The target was the bacterial protein Pathogenicity locus.

Target sequence: MYHKDFQRIPGVGKSIARDLWDLGYRSTSDLRCQDPEDMYARLCLIRGGRLDRCLLYVFRCAVYFASETAHDPDLLKWWNWKD

Starting nanobody binder: QVQLQESGGGLVQAGGSLRLSCAASGGTRSPGTMAWFRQAPGKAREFAAGINLVYGKTDYEDSVKGRFTISRDNAKNTMYLQMNSLKPEDTAVYYCAATEDFGRLSGAPEEDYDYWGKGTQVTVSS

Folding the sequences together gives this model.
């Protein structure tokens, strides 16, 4: 149950909650002002290889979620953060 | 809350076929991964096949590649496992599982899956 706070983030279940923990984050508020590209790159190093690009889109959505007090419902859909 | 219900298990002779179904009810906040795990008598539960619901990408355990096909009917919110050329070693309880996040197919451990069905028995006689 140690990752429950992260799972409030849209698109974050147990798998990605573990990713955020392994990146050093301990709560959703720790994601404020973080750089999703940096998060993705650091996790690729931790996992020893290139990860699915959808993970970057989830990280973009997660940082947005944590950084704003009011949210556009369309921006809570992580797939809308595709470049 | 996502709820998963398996069906389609049963007894079949070696070389035969079965199709398993997993109906999902309730809602997730985003598309994720669904998978089939199986537990043979006296063994640990293991990944058999998975499908990413965003891109339709599939993955299979080596022992089932070429024989099993995972698919999804988006209209019915149902995942299927077509099992062909069944062998006695395919005998197991088959579980449907789903993630809340998009998940990863390659070697994802069972603790990464957020939701589980009750399982359906598949028995392959020699």
């Amino acid at each position: 149950m140690y990752h429950k706070d992260f799972q409030r983030i849209p698109g974050v279940g147990k798998s990605i909650a573990r990713d955020l923990w392994d990146l050093g984050y301990r709560s959703t508020s720790d994601l404020r002002c973080q750089d999703p590209e940096d998060m993705y790159a650091r996790l690729c190093l931790i996992r020893g290889g290139r990860l699915d690009r959808c993970l970057l889109y989830v990280f973009r959505c997660a940082v947005y979620f944590a950084s704003e007090t009011a949210h556009d419902p369309d921006l809570l859909k992580w797939w809308n953060w595709k470049d | 809350q996502v709820q998963l219900q398996e069906s389609g298990g049963g007894l079949v002779q070696a070389g035969g076929s079965l199709r398993l179904s997993c109906a999902a009810s309730g809602g997730t906040r985003s598309p994720g991964t669904m998978a089939w795990f199986r537990q043979a008598p006296g063994k640990a539960r293991e990944f058999a096949a998975g499908i990413n619901l965003v891109y339709g990408k599939t993955d299979y355990e080596d022992s089932v590649k070429g024989r099993f096909t995972i698919s999804r009917d988006n209209a019915k919110n149902t995942m299927y496992l077509q099992m062909n050329s069944l062998k006695p070693e395919d005998t197991a309880v088959y579980y449907c599982a789903a993630t809340e996040d998009f998940g990863r197919l390659s070697g994802a451990p069972e603790e990464d899956y957020d939701y589980w069905g009750k399982g359906t028995q598949v028995t392959v006689s020699s």

All structures and effects on binding described here were predicted computationally, and none was measured.

## Variant 1: Ser30 to Ile, Asp114 to Lys

In the starting design, the first reference, binder Ser30 (CDR1) rested on target Trp79, and binder Asp114 (CDR3) touched target Lys14 and hydrogen-bonded to its backbone. With Ile30 and Lys114, predicted binding deteriorated sharply. No reliable pose emerged, although placing a positive charge beside the target lysine may have caused repulsion.

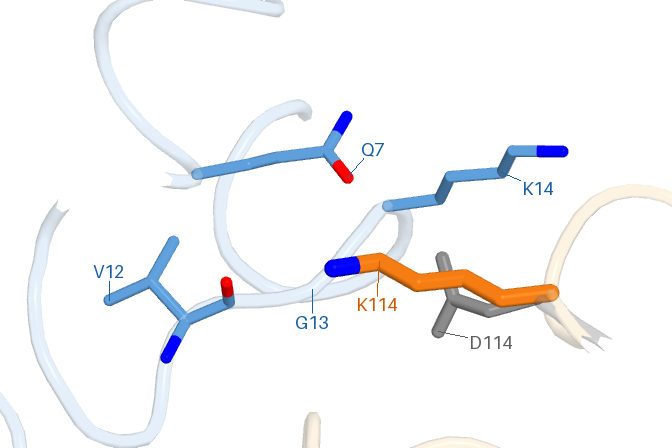
Asp114 to Lys overlaid on the reference pose near target Gly13 and Lys14, with the old side chain gray, the new one orange and target residues blue. The close-ups each come from a single predicted structure, whose polar contacts are dashed; a bond that most other predictions lack is treated as absent in the text.

## Variant 2: Arg29 to Lys, Pro31 to Leu

Binder Arg29 hydrogen-bonded to the backbone of target Gln7, Arg8 and Ile9, while binder Pro31 lay against target Trp79. Carrying both swaps, the binder was predicted to attach less firmly than the reference. Its placement was uncertain. Lysine may not reproduce arginine's hydrogen bonds, and leucine may have loosened CDR1.

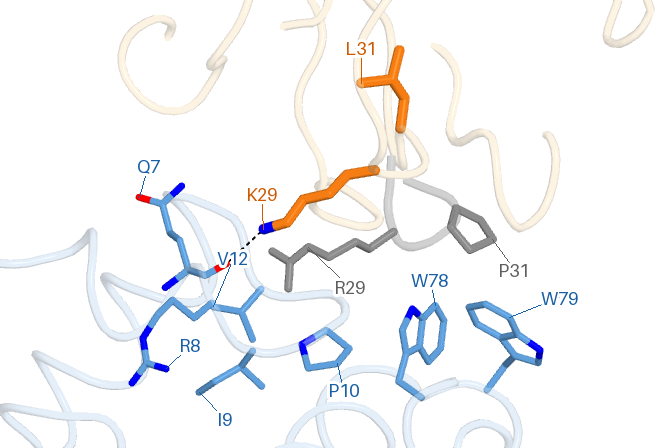
Arg29 to Lys and Pro31 to Leu, with target Gln7, Arg8, Ile9 and Trp79.

## Variant 3: Asp101 to Gln, Asp114 to Glu

Binder Asp101 hydrogen-bonded to the backbone of target Gly13, Ser15 and Ile16, and binder Asp114 to that of target Lys14. These swaps seemed to hurt predicted binding badly. The complex could not be modelled with confidence. A short carboxylate suits the exposed amides at the start of a helix, and the longer, neutral Gln101 probably fitted them poorly.

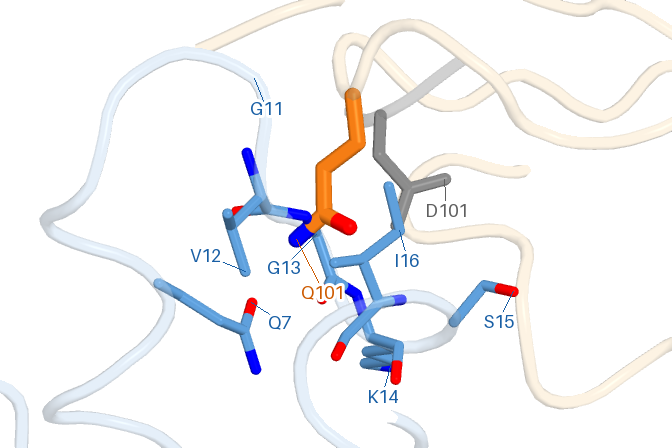
Asp101 to Gln overlaid on the reference pose, with target Gly13 through Ile16.

## Variant 4: Gly32 to Asp, Ser106 to Ala

Neither Gly32 nor Ser106 of the binder touched the target consistently. With both swapped, predicted affinity declined steeply from the reference. There was no dependable pose, and the contacts did not explain the result. One possibility is that CDR1 needed glycine's small size or backbone freedom.

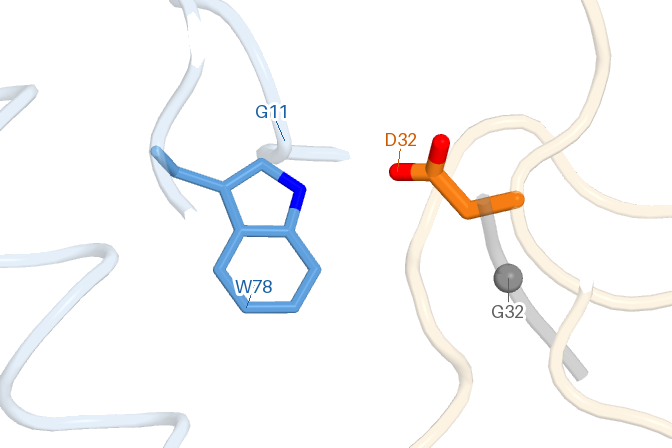
Gly32 to Asp, with target Gly11 and Trp78.

## Variant 5: Arg29 to Gln, Asp101 to Thr

Both binder residues hydrogen-bonded to the target backbone, Arg29 around target Arg8 and Asp101 around target Ser15. The prediction was that replacing them greatly weakened binding. The binder could not be placed reliably. Neutral side chains were plausibly poorer partners for these backbone groups, though the two effects could not be separated.

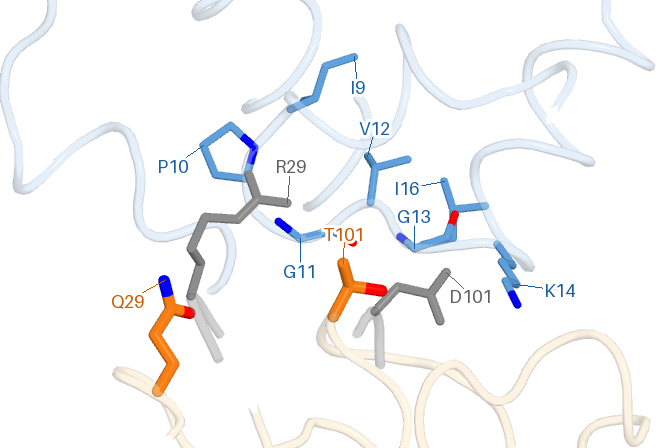
Asp101 to Thr and Arg29 to Gln overlaid on the reference pose, with target Ile9 through Lys14 and Ile16.

## Variant 6: Phe102 to Pro, Asp114 to Pro

Binder Phe102 sat against target Asp52, Cys54 and Trp78, while binder Asp114 held target Lys14. Relative to the reference, the two prolines made a better predicted binder, which became the new reference.

Pro102 contacted target Cys54, Val58 and Trp78, whereas Pro114 made no lasting contact. The backbone of binder Pro31 gained a hydrogen bond to target Trp78, and binder Val54 and Tyr55 gained packing on target Trp79 and Trp78, respectively. Binder Arg104 lost its hydrogen bond to target Ser15. A smaller residue at 102 may have let the loops settle closer to the tryptophans.

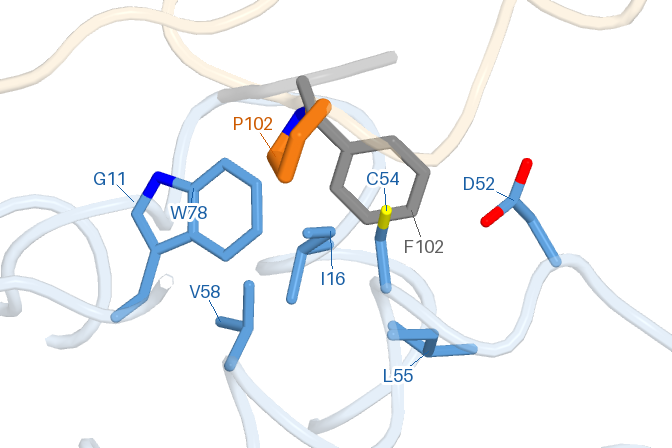
Phe102 to Pro, with target Asp52, Cys54, Val58 and Trp78.

## Variant 7: Glu111 to Asp, Asp112 to Tyr

Binder Glu111 only grazed target Lys14, but binder Asp112 touched target Lys14, hydrogen-bonded to Ser15 and formed a salt bridge with Arg18. After these CDR3 swaps, computed binding deteriorated severely. No trustworthy pose was obtained. Tyrosine cannot form that salt bridge, which offered a likely explanation.

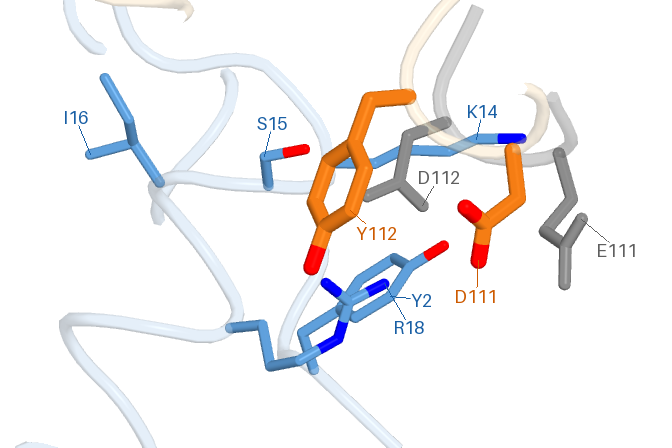
Asp112 to Tyr and Glu111 to Asp overlaid on the reference pose, with target Lys14, Ser15 and Arg18.

## Variant 8: Thr28 to Ser, Pro102 to Phe

Binder Thr28 had no stable contact, while binder Pro102 lay against target Cys54, Val58 and Trp78. Carrying Ser28 and the original Phe102, the binder was expected to attach far less firmly. Its pose was unresolved. Together with variant 6, this suggested that a large ring fitted poorly at 102, although neither variant changed that position alone.

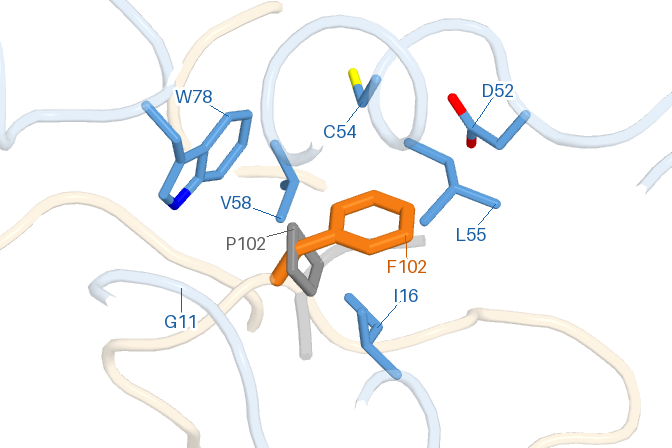
Pro102 to Phe, with target Cys54, Val58 and Trp78.

## Variant 9: Pro102 to Ala, Ala108 to Ile

Binder Pro102, beside target Cys54, Val58 and Trp78, was swapped along with binder Ala108, which brushed target Ser15. The change seemed to help predicted binding, and both swaps entered the reference. Ala102 kept the Trp78 contact and formed a backbone-to-backbone hydrogen bond with target Gly11, while Ile108 remained marginal. Alanine has the backbone NH that proline lacks, which may explain the gain.

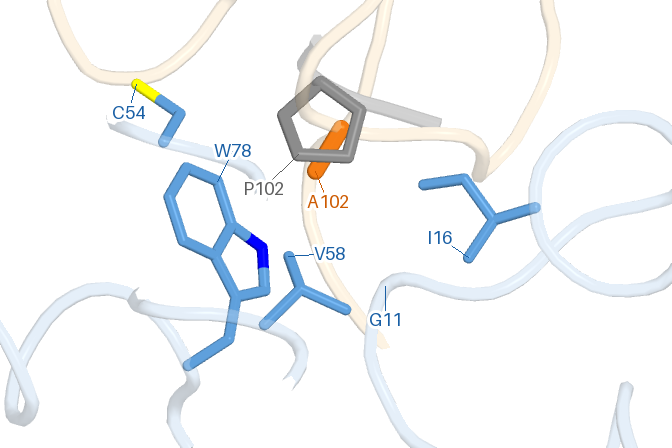
Pro102 to Ala, with target Gly11, Cys54 and Trp78.

## Variant 10: Arg29 to Tyr, Tyr55 to Pro

Binder Arg29 bonded to the backbone of target Gln7 and Arg8, and binder Tyr55 (CDR2) lay among target Cys54, Tyr57, Trp78 and Lys82. Modelled affinity declined from the reference. Tyr29 found no regular partner, Pro55 only skimmed the target, and binder Ser30 and Pro31 lost hydrogen bonds. Either swap could have contributed, since each removed a set of contacts.

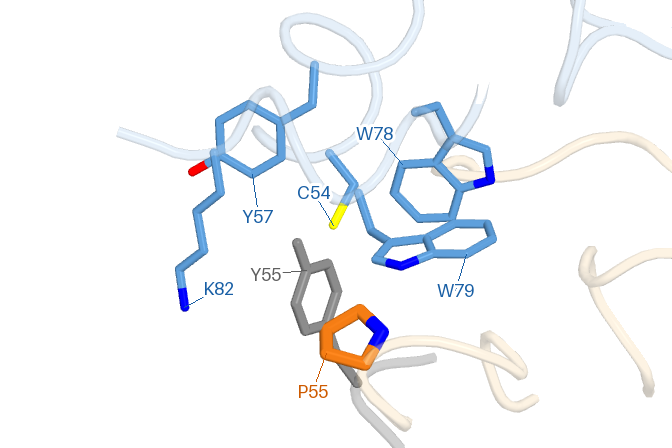
Tyr55 to Pro, with target Cys54, Tyr57, Trp78 and Lys82.

## Variant 11: Arg29 to Phe, Glu100 to Asn

Binder Arg29 held the backbone of target Gln7 and Arg8, whereas binder Glu100 lightly touched target Gln7 and Gly11 through Gly13. The expectation from modelling was that the swaps weakened binding. Phe29 did not engage the target, Asn100 stayed peripheral, and binder Ser30 lost its bond to target Gly11. The likelier cause was that phenylalanine's side chain cannot donate hydrogen bonds.

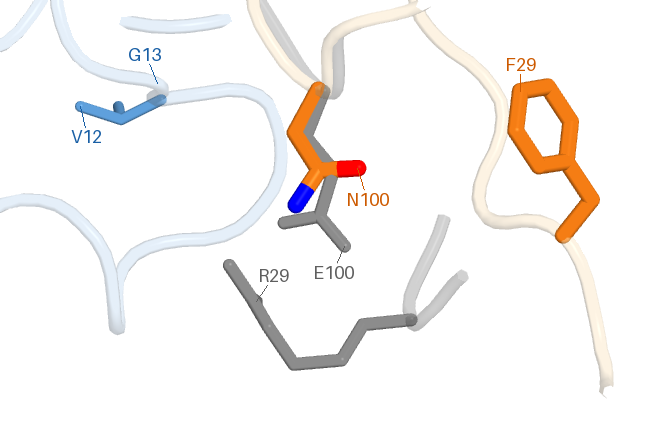
Arg29 to Phe and Glu100 to Asn near target Val12 and Gly13, with the reference binder overlaid on the variant's pose.

## Variant 12: Ile108 to Val, Asp112 to Glu

Binder Ile108 scarcely reached target Ser15, while binder Asp112 engaged target Lys14, Ser15 and Arg18. Relative to the reference, these conservative swaps made a much poorer predicted binder. Val108 packed against target Ser15, and Glu112 kept the other contacts but lost the Arg18 salt bridge. Binder Arg29 and Pro31 also lost hydrogen bonds. The bridge apparently depended on side-chain length as well as charge.

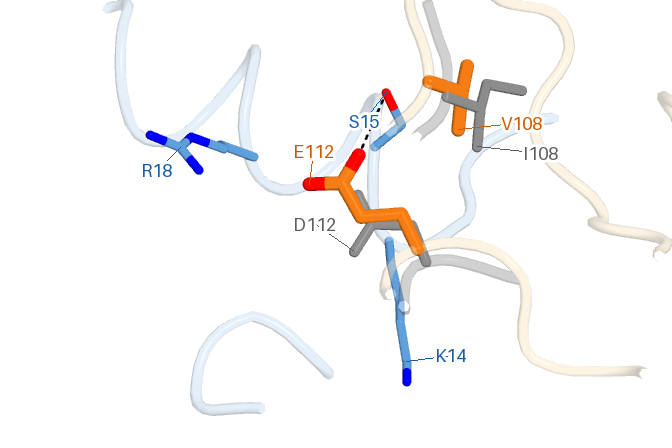
Asp112 to Glu and Ile108 to Val, with target Lys14, Ser15 and Arg18.

## Variant 13: Ser30 to Thr, Ile108 to Tyr

Binder Ser30 hydrogen-bonded to the backbone of target Gly11, and binder Ile108 grazed target Ser15. The pair of swaps appeared to hurt computed binding. Tyr108 rested on target Ser15, but Thr30 made only glancing contacts, and binder Arg29 let go of target Arg8. Threonine's branching near the backbone may have disturbed CDR1, as might isoleucine's in variant 1.

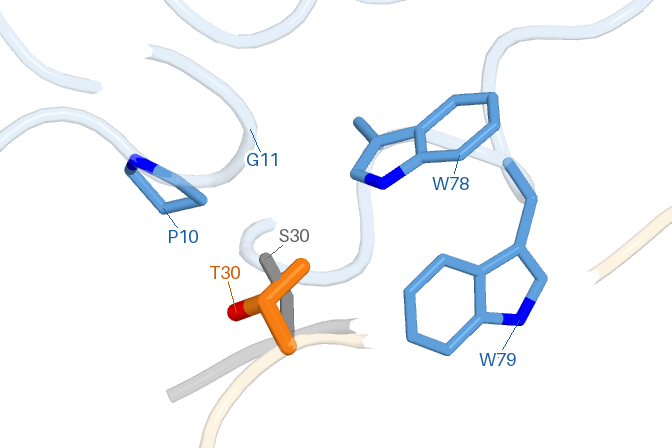
Ser30 to Thr, with target Pro10, Gly11 and Trp79.

## Variant 14: Ser30 to Tyr, Lys57 to Gln

Binder Ser30 bonded to target Gly11, and binder Lys57 (CDR2) formed a salt bridge with target Asp52. Carrying both swaps, the binder was predicted to attach more firmly and became the reference. Both polar interactions disappeared, but Tyr30 packed against target Pro10 and Leu76, and binder Tyr55 gained packing on target Trp79. The added nonpolar contact probably outweighed the losses.

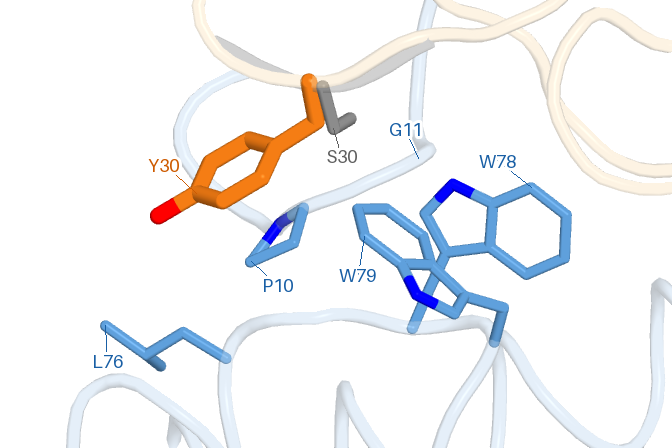
Ser30 to Tyr, with target Pro10, Gly11 and Leu76.

## Variant 15: Val54 to Ser, Tyr55 to Thr

Binder Val54 and Tyr55 both touched target Trp78 and Trp79. Tyr55 also reached target Cys54, Tyr57 and Lys82 and hydrogen-bonded to the Trp79 backbone. With the two swaps, predicted binding deteriorated markedly. Ser54 still met both tryptophans, but Thr55 kept only faint contact with target Cys54 and Trp78. Loss of the tyrosine's reach and broad face was the more probable cause.

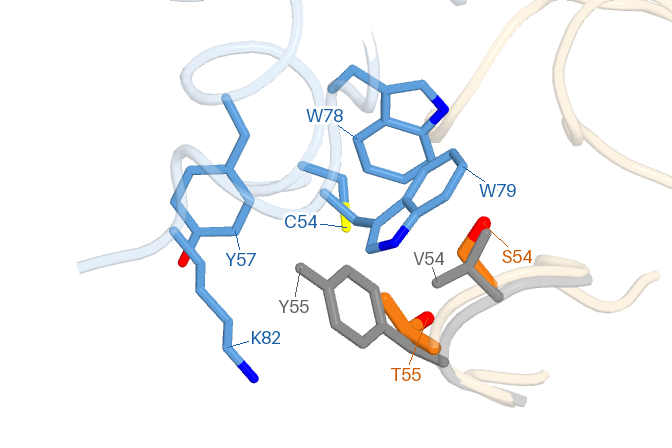
Tyr55 to Thr and Val54 to Ser, with target Cys54, Tyr57, Trp78, Trp79 and Lys82.

## Variant 16: Pro31 to Gly, Leu105 to Ile

Binder Pro31 lay on target Trp79 and bonded through its backbone to Trp78, while binder Leu105 brushed target Asp52. Predicted affinity fell below that of the reference. Gly31 hardly met the target, and Ile105 had no persistent contact. Binder Tyr30 took over the bond to target Trp78, but binder Arg29 and Tyr55 lost hydrogen bonds. Proline's ring may have supplied both packing and loop rigidity.

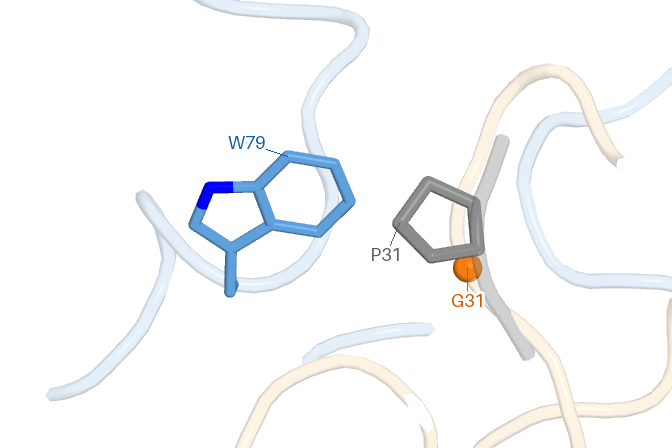
Pro31 to Gly, with target Trp79.

## Resulting design and target preferences

The best design was variant 14, which differed from the start by Ser30 to Tyr, Lys57 to Gln, Phe102 to Ala, Ala108 to Ile and Asp114 to Pro. Its interface was modelled confidently, and its predicted binding was far better than the starting design's.

Final sequence: QVQLQESGGGLVQAGGSLRLSCAASGGTRYPGTMAWFRQAPGKAREFAAGINLVYGQTDYEDSVKGRFTISRDNAKNTMYLQMNSLKPEDTAVYYCAATEDAGRLSGIPEEDYPYWGKGTQVTVSS

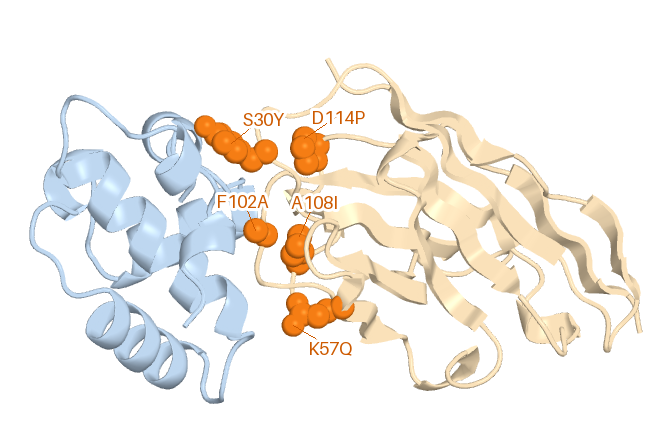
The final complex, with the target pale blue, the binder pale orange and side chains that differ from the start as orange spheres.

On the polar side of the site, the predictions favored binder Arg29 against the backbone of target Gln7 and Arg8, binder Asp101 against the backbone of target Gly13 through Ile16, and binder Asp112 paired with target Arg18. Binder Arg104 formed a salt bridge with target Asp19 but was never varied.

Around target Trp78 and Trp79, they favored binder Pro31, Val54 and an aromatic Tyr55, with binder Tyr30 covering target Pro10 and Leu76. Binder position 102 did best with a small residue whose backbone could bond to target Gly11.

They disfavored replacing binder Arg29, Asp101 or Asp112, even with similar residues, as well as losing Pro31 or Gly32, shrinking Tyr55, or placing Ile or Thr at 30 or Phe at 102. The original contacts of binder Lys57 and Asp114 appeared dispensable. Because every variant carried two swaps, these preferences at single positions remain inferences.